# A nanobody against a DUF494 domain-containing protein

Our target was a DUF494 domain-containing protein from Deferribacter.

Target sequence: MMEKILIALNMIVDFVESYELIDEIDIATMLYKSGFEKYEIRQVLSYLDFGNFTPTNGVRYFSKSEKDKFTEAGMQYIQKLQLSGAVDLLVIEELIDRCMDVDGKVDVENIKQTLLYILIERRKLIDFDNGSMDEFVN

Starting nanobody, numbered sequentially along its chain: QVQLVESGGALVQPGGSLRLSCAASGFTVSTATMRWYRQAPGKEREWVAGMNAFDGDTSYEDSVKGRFTISRDDARNTVYLQMNSLKPEDTAVYYCNVKGRYDYWGQGTQVTVSS

Structure prediction before any mutation:
């Protein structure tokens, strides 16, 4: 189960790179045509923020220091991620913040890996809060 | 800033043809699922056609299959709806649509099919 979730999340992270304006239906369709079942797709989509945004008036702009840190393709990826609505802007801020701590220039592959880590880490925190009684039983 | 501007709506006779255009800015049409909707007087807006971002597959509402064709011109960042064998029931305002973080619509273009 977790192995399948990681595969699907990597596919979504790559999908964002290739496609600018995508919604939850686009991602569900891509996963379905790739052989995922409906219940698996729902589970994977629970790692994302579709339909649960904090309202915002615009695009997040990069500061000079951030522009110096990211490759052009990396900045484009983050902009595509924003436009998709797959994650809340708080996730975008955390992603950029973690990338600023990386040594050297940050490229698309660094960003994708960092995003994947954030989504998984966030889910573990949610599952911990919801399943705290399970932890005590074990 | 995402913007969509439709054009090409006109008055045509039944059986005629018309091509609608949707000029997009703020994103690349080849990397998004592009959709056409229409709204007839007194009716709710209904989906007409779509071109899927993922694989470029096209799909159509049953009443327009075989008559309407969605296509795109990547060099002009423009999506088209070719409408053939037009019928009076195709009379509507036609809207271009893309979905992402927000639901984006153009202003619409009027198509009237009348003798």
């Amino acid at each position: 189960m977790m192995e399948k979730i990681l595969i699907a999340l990597n596919m979504i992270v790559d999908f964002v790179e290739s496609y600018e304006l995508i919604d939850e239906i686009d991602i569900a369709t891509m996963l379905y045509k790739s052989g995922f079942e409906k219940y698996e797709i729902r589970q994977v989509l629970s790692y994302l923020d579709f339909g649960n945004f904090t309202p915002t008036n615009g695009v997040r702009y990069f500061s000079k220091s951030e522009k110096d840190k990211f490759t052009e393709a990396g900045m484009q990826y983050i902009q595509k991620l924003q436009l998709s609505g797959a994650v809340d802007l708080l996730v975008i801020e955390e992603l950029i913040d973690r990338c600023m701590d990386v040594d050297g220039k940050v490229d698309v592959e660094n960003i994708k890996q960092t995003l994947l880590y954030i989504l998984i880490e966030r889910r573990k925190l949610i599952d911990f809060d919801n399943g705290s009684m399970d932890e005590f039983v074990n | 800033q995402v913007q969509l501007v439709e054009s090409g709506g006109a008055l045509v006779q039944p059986g005629g043809s018309l091509r609608l255009s949707c000029a997009a800015s703020g994103f690349t049409v080849s990397t998004a699922t592009m959709r056409w909707y229409r709204q007839a007087p007194g009716k709710e807006r209904e989906w007409v056609a779509g071109m899927n971002a993922f694989d470029g597959d096209t799909s159509y509402e049953d009443s327009v299959k075989g008559r309407f064709t969605i296509s795109r011109d990547d060099a002009r960042n423009t999506v088209y709806l070719q409408m053939n064998s037009l019928k009076p029931e195709d009379t509507a305002v036609y809207y271009c649509n893309v979905k992402g973080r927000y639901d984006y619509w153009g202003q619409g273009t009027q198509v009237t099919v009348s003798s």

All structures and binding effects here came from computation, not measurement.

## CDR2 and CDR3

The first candidate carried the binder edits p.Phe54Ser and p.Tyr104Thr. When they were applied, predicted binding fell sharply. In CDR2, Phe54 had nestled against target Phe15, Met30 and Lys33, while Tyr104 in CDR3 only grazed target Leu21. The variant had no reliable placement, plausibly because a small, polar serine could not cover that largely hydrophobic patch. The start remained the working design.

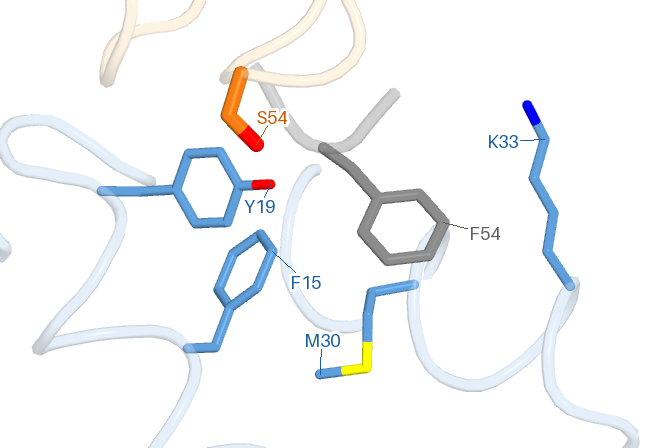
The p.Phe54Ser edit on the earlier pose, with the old side chain gray, the new orange, and target Phe15, Tyr19, Met30 and Lys33 blue. Throughout, dashed lines are the polar contacts of just the one model drawn; the description keeps to bonds found in a majority of the models.

Next came p.Lys99Pro with p.Tyr102Pro in CDR3, a better predicted binder, which became the working design. Lys99 had touched only target Asp23; Pro99 also reached Leu21 and Ile22. Pro102 made no lasting contact. Binder Thr33 gained a backbone hydrogen bond to target Leu21, while binder Arg101 lost those to target Leu83 and Ser84. Proline restricts the backbone, so the pair may have favored a better-fitting loop.

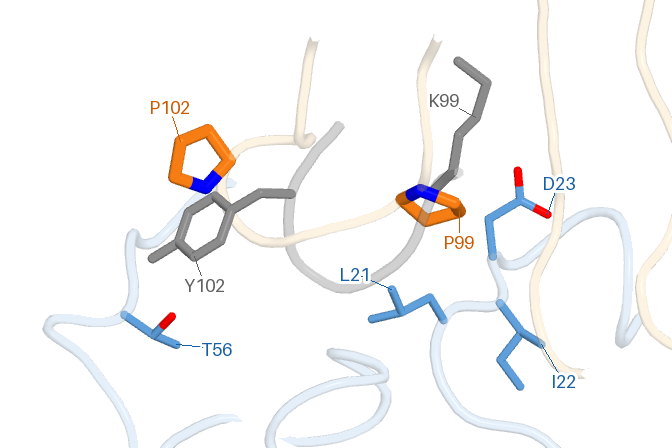
Edits p.Lys99Pro and p.Tyr102Pro with target Leu21, Ile22, Asp23 and Thr56.

Together, p.Val98Phe and p.Pro99Leu hurt predicted binding badly. Both original CDR3 residues had rested on target Leu21, and the variant could not be placed with confidence. Its larger side chains, though still hydrophobic, may have crowded the site.

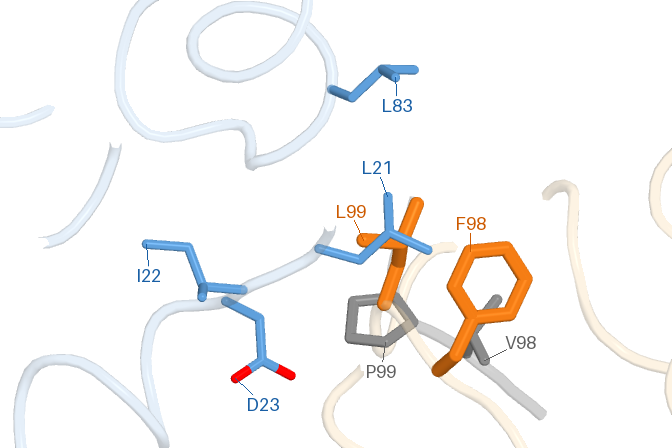
Edits p.Val98Phe and p.Pro99Leu with target Leu21, Ile22, Asp23 and Leu83.

Versus the working design, p.Phe27Val with p.Pro99Glu was predicted to bind far worse. No dependable complex emerged. Valine may have thinned the cover that Phe27, in CDR1, gave target Leu21, and glutamate could have put a repelling charge beside target Asp23.

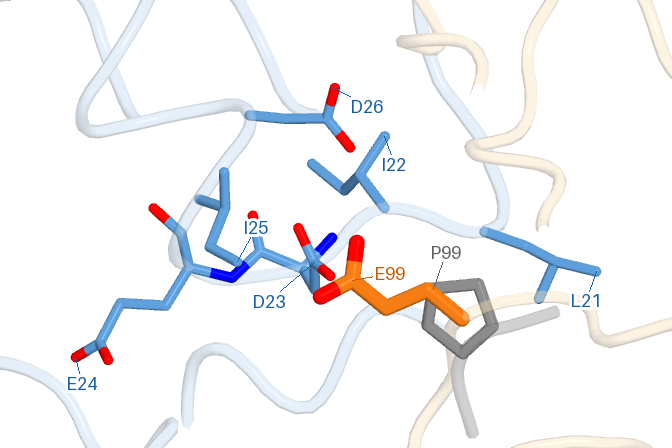
The p.Pro99Glu edit laid onto the earlier pose, beside target Leu21 through Asp26.

With p.Ser30Trp and p.Arg101Thr applied, computed binding dropped steeply. Ser30 in CDR1 had only brushed target Tyr19, but Arg101 in CDR3 had hydrogen-bonded to target Thr56 and Gly85. Tryptophan's bulk or threonine's short reach could have been responsible; the variant's position was too uncertain to tell.

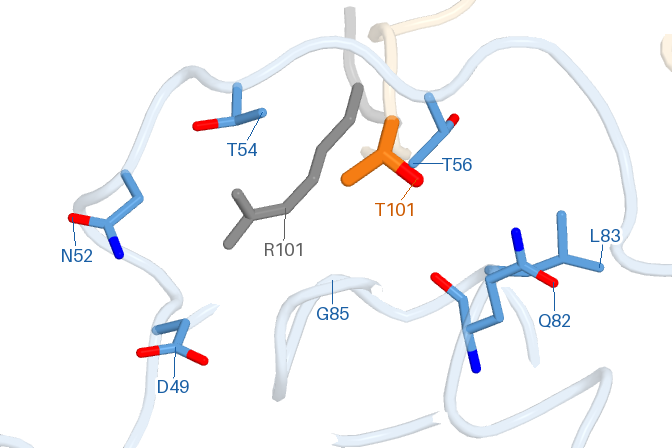
The p.Arg101Thr edit on the earlier pose, near target Asn52, Thr56, Leu83 and Gly85.

The candidate with p.Ala53Val and p.Pro99Ile was a worse predicted binder than the working design. In CDR2, Val53 still leaned on target Tyr19 but traded a backbone hydrogen bond to target Asp26 for packing. Ile99 lost touch with target Ile22, and target Leu21 lost its contacts with binder Ala32 and Thr33. The branched side chains may have nudged CDR1 away.

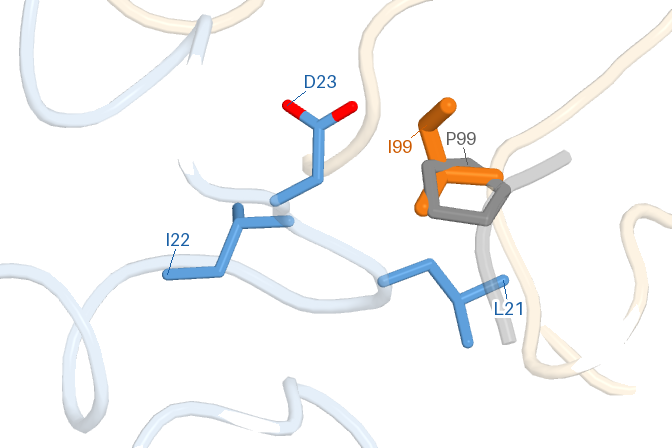
The p.Pro99Ile edit beside target Leu21, Ile22 and Asp23.

## CDR1 and the edge near target Leu83

The CDR1 pair p.Thr31Ser and p.Arg35Gln greatly weakened modelled binding. Thr31 had bonded backbone to backbone with target Glu20, and Arg35 had formed a salt bridge with target Asp23. No trustworthy arrangement resulted. Serine could in principle have kept the backbone bond, but neutral glutamine could not supply the charge.

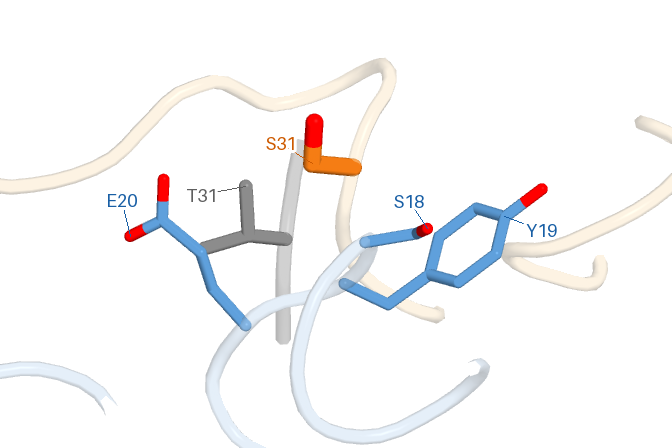
The p.Thr31Ser edit beside target Ser18, Tyr19 and Glu20.

Compared with the working design, p.Thr31Met with p.Tyr104Phe was predicted to bind better, and both were carried forward. Met31 kept the backbone bond to target Glu20, added one to Leu21, and lay against Tyr19 and Glu20. Phe104 settled onto target Leu83, which tyrosine had only skimmed, and binder Thr28 gained a hydrogen bond to target Glu20. Less polar side chains seemed to suit these spots, though neither edit was tried alone.

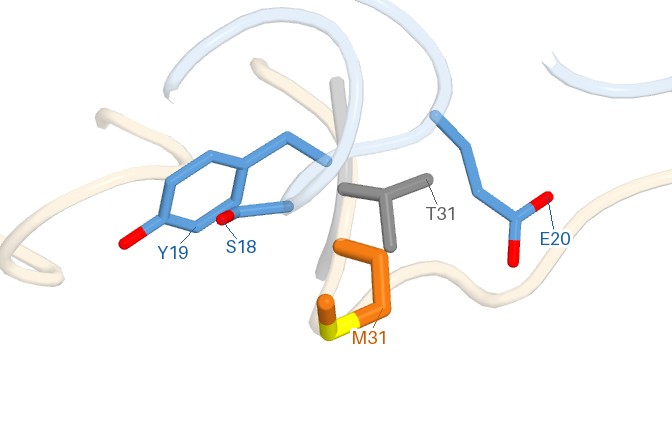
The p.Thr31Met edit beside target Ser18, Tyr19 and Glu20.

When p.Thr28Asn and p.Gly100Asp were applied, expected binding went far down. Thr28 in CDR1 had held target Glu20 through both backbone and side chain, while Gly100 in CDR3 sat just within reach of target Leu83. The variant found no convincing fit. Perhaps the loop needed glycine's flexibility, or asparagine disturbed the hydrogen bonding.

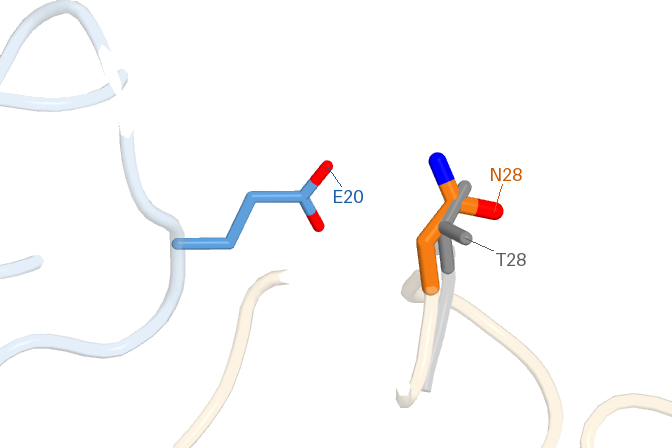
The p.Thr28Asn edit beside target Glu20.

The p.Gly100Asn and p.Phe104Tyr candidate was a far poorer predicted binder than the working design. Asn100 made only glancing contacts with target Leu21 and Leu83, and the restored Tyr104 gave up the packing against Leu83. In CDR1, Thr28 lost a hydrogen bond to target Glu20, and Met31 lost its hold on target Tyr19 and Leu21. Changes in CDR3 had apparently spread across the interface.

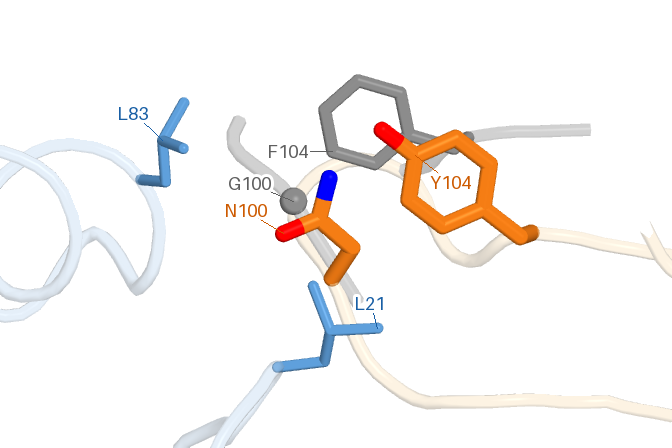
Edits p.Gly100Asn and p.Phe104Tyr with target Leu21 and Leu83.

## Around target Lys33 and Tyr19

Combining p.Asp57Gly and p.Phe104Leu cost a great deal of predicted binding. Glycine removed a CDR2 salt bridge to target Lys33, and leucine did not maintain the ring's contact with target Leu83, suggesting that hydrophobicity alone was insufficient. Binder Ala53 gained a backbone hydrogen bond to target Asp26, but binder Met31 lost its bond to target Leu21.

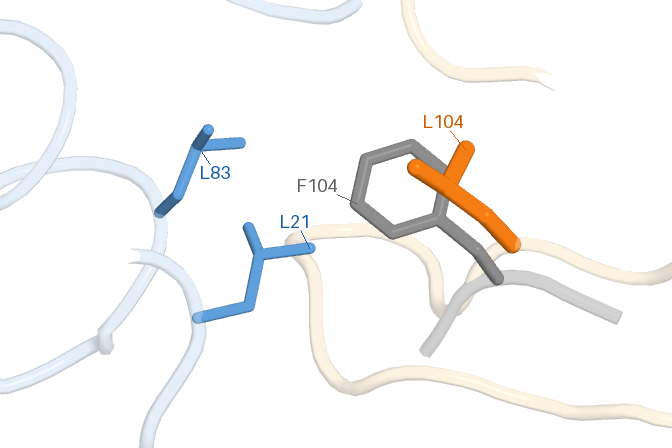
The p.Phe104Leu edit with target Leu21 and Leu83.

Against the working design, p.Asp55Asn with p.Pro99Phe was expected to bind much worse. Asparagine removed the CDR2 charge that Asp55 had paired with target Lys33, and phenylalanine may have been too large for proline's place along target Leu21 to Asp23. How this variant sat remained unresolved.

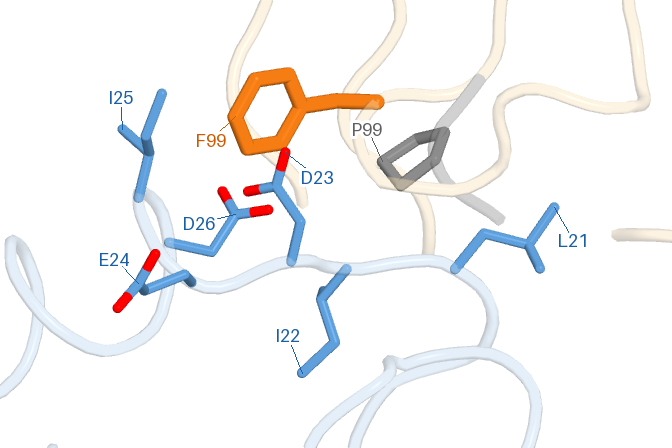
The p.Pro99Phe edit laid onto the earlier pose, beside target Leu21 through Asp26.

Once p.Ala53His and p.Arg101Tyr were introduced, modelled binding plunged. Ala53 had tucked against target Tyr19, and Arg101 had lain along target Phe53, Leu83 and Gly85. Rigid rings may have fitted poorly in place of a methyl group and a flexible chain, although there was no reliable complex to confirm it.

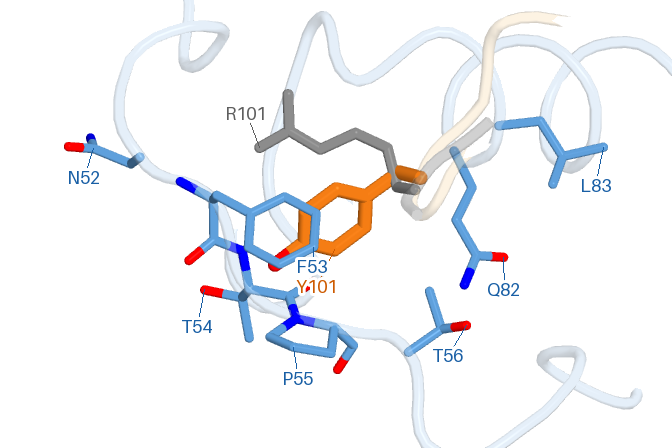
The p.Arg101Tyr edit on the earlier pose, near target Asn52 through Thr56, Gln82 and Leu83.

## Around target Asp23, Asp26 and Glu20

For this target, the p.Thr33Tyr and p.Asp55Tyr candidate was a much weaker predicted binder than the working design. Thr33 in CDR1 had hydrogen-bonded to target Leu21 and Asp26, a close approach that probably left little room for tyrosine. The other edit removed a charge facing target Lys33. The variant's orientation stayed uncertain.

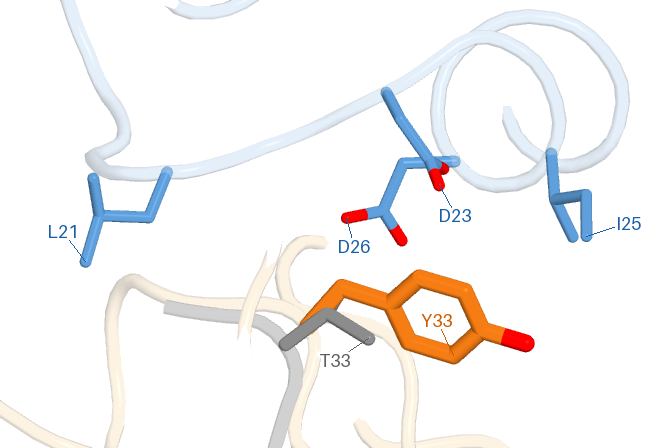
The p.Thr33Tyr edit with target Leu21, Asp23, Ile25 and Asp26.

The p.Arg35Asn and p.Asn52Asp edits severely hurt computed binding. Arg35 had paired with target Asp23, while Asn52 in CDR2 lightly touched target Asp26. No credible placement emerged. Removing a positive charge and adding a negative one likely made a poor match for these acids.

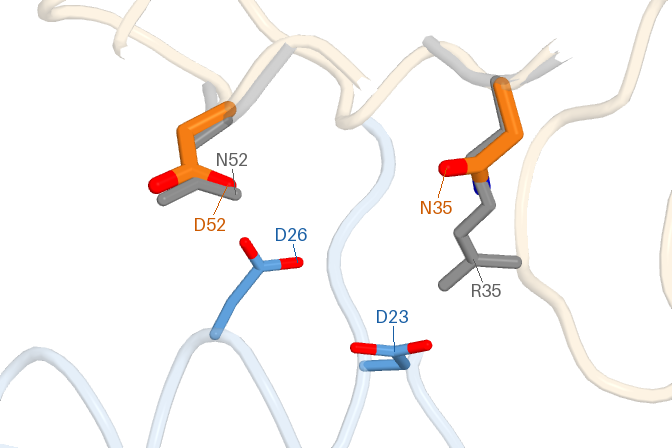
Edits p.Arg35Asn and p.Asn52Asp on the earlier pose, with target Asp23 and Asp26.

Relative to the working design, p.Thr28Arg with p.Arg35His was predicted to bind far worse. Arg28 kept the backbone bond to target Glu20 and added packing and a salt bridge there. The shorter His35, however, lost the bridge to target Asp23 and made no stable contact. A new charge pair apparently could not replace the old one.

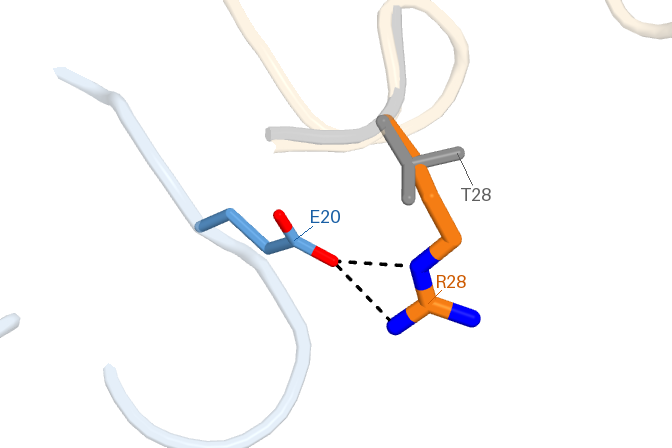
The p.Thr28Arg edit beside target Glu20.

With p.Phe27Met and p.Arg35Gln in CDR1, expected binding fell a long way. Methionine replaced the ring resting on target Leu21, and glutamine again removed the charge facing target Asp23. The complex could not be modelled confidently, but the result echoed the other replacements of binder Arg35.

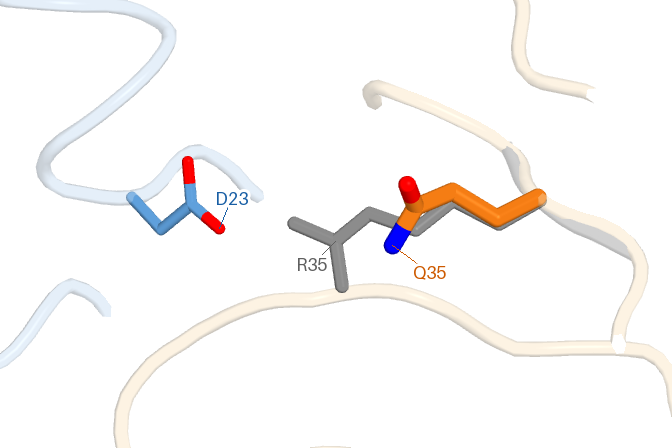
The p.Arg35Gln edit on the earlier pose, beside target Asp23.

The candidate with p.Gly26Lys and p.Asp103Pro was a better predicted binder than the working design, and both edits were kept. Gly26 in CDR1 had scarcely reached target Glu20, and Lys26 made no persistent contact; neither did position 103 in CDR3, before or after. Binder Thr33 gained packing against target Asp26, but the contacts did not clearly explain the improvement. A stiffer loop or a more positive net charge might have contributed.

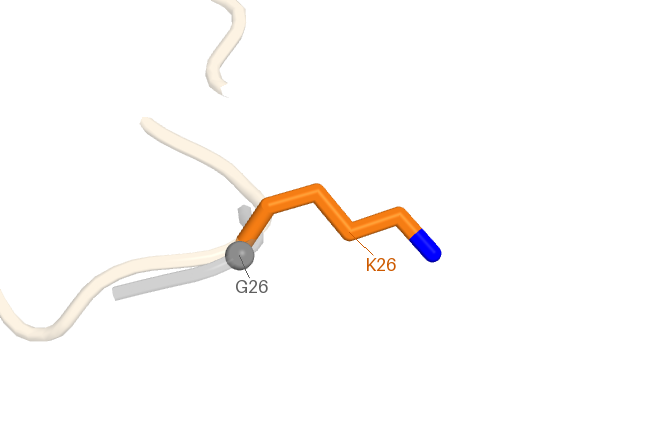
The p.Gly26Lys edit, with no target residue close enough to draw.

## The whole interface

That candidate was the best overall, carrying p.Gly26Lys, p.Thr31Met, p.Lys99Pro, p.Tyr102Pro, p.Asp103Pro and p.Tyr104Phe. It was predicted to bind far better than the start, with moderate confidence in its modelled interface.

Final sequence: QVQLVESGGALVQPGGSLRLSCAASKFTVSMATMRWYRQAPGKEREWVAGMNAFDGDTSYEDSVKGRFTISRDDARNTVYLQMNSLKPEDTAVYYCNVPGRPPFWGQGTQVTVSS

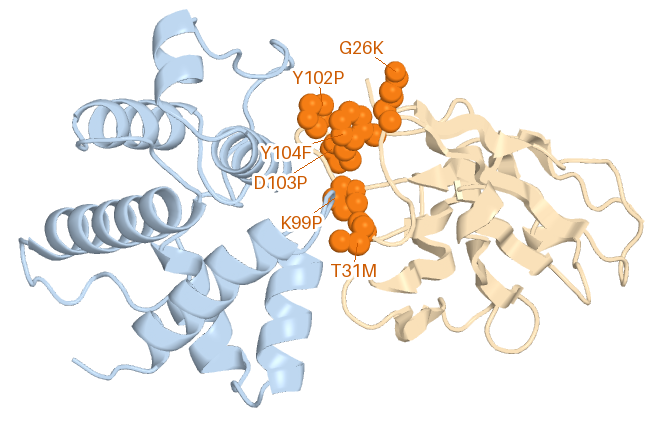
The final complex, with the target pale blue, the binder pale orange and side chains differing from the start as orange spheres.

So what did this target want? The predictions favored a snug hydrophobic surround for target Leu21, built from binder Phe27, Ala32, Val98 and Pro99. Beside it, binder Thr28, Met31 and Thr33 supplied hydrogen bonds to the target's Glu20 and Leu21 segment. Phenylalanines suited binder position 54, against target Phe15, Tyr19 and Met30, and position 104, against target Leu83.

The predictions also favored complementary charges: binder Arg35 facing target Asp23 and Asp26, and binder Asp55 and Asp57 facing target Lys33. CDR3 fared best when proline-rich, with Gly100 and the long Arg101 retained.

They argued against removing those charges, shrinking binder Phe54, replacing Pro99, or adding bulk at binder positions 33, 53, 98 and 100. Because every candidate changed two residues, each single-position preference remained an inference, with the most repeated support for keeping Arg35 and Pro99.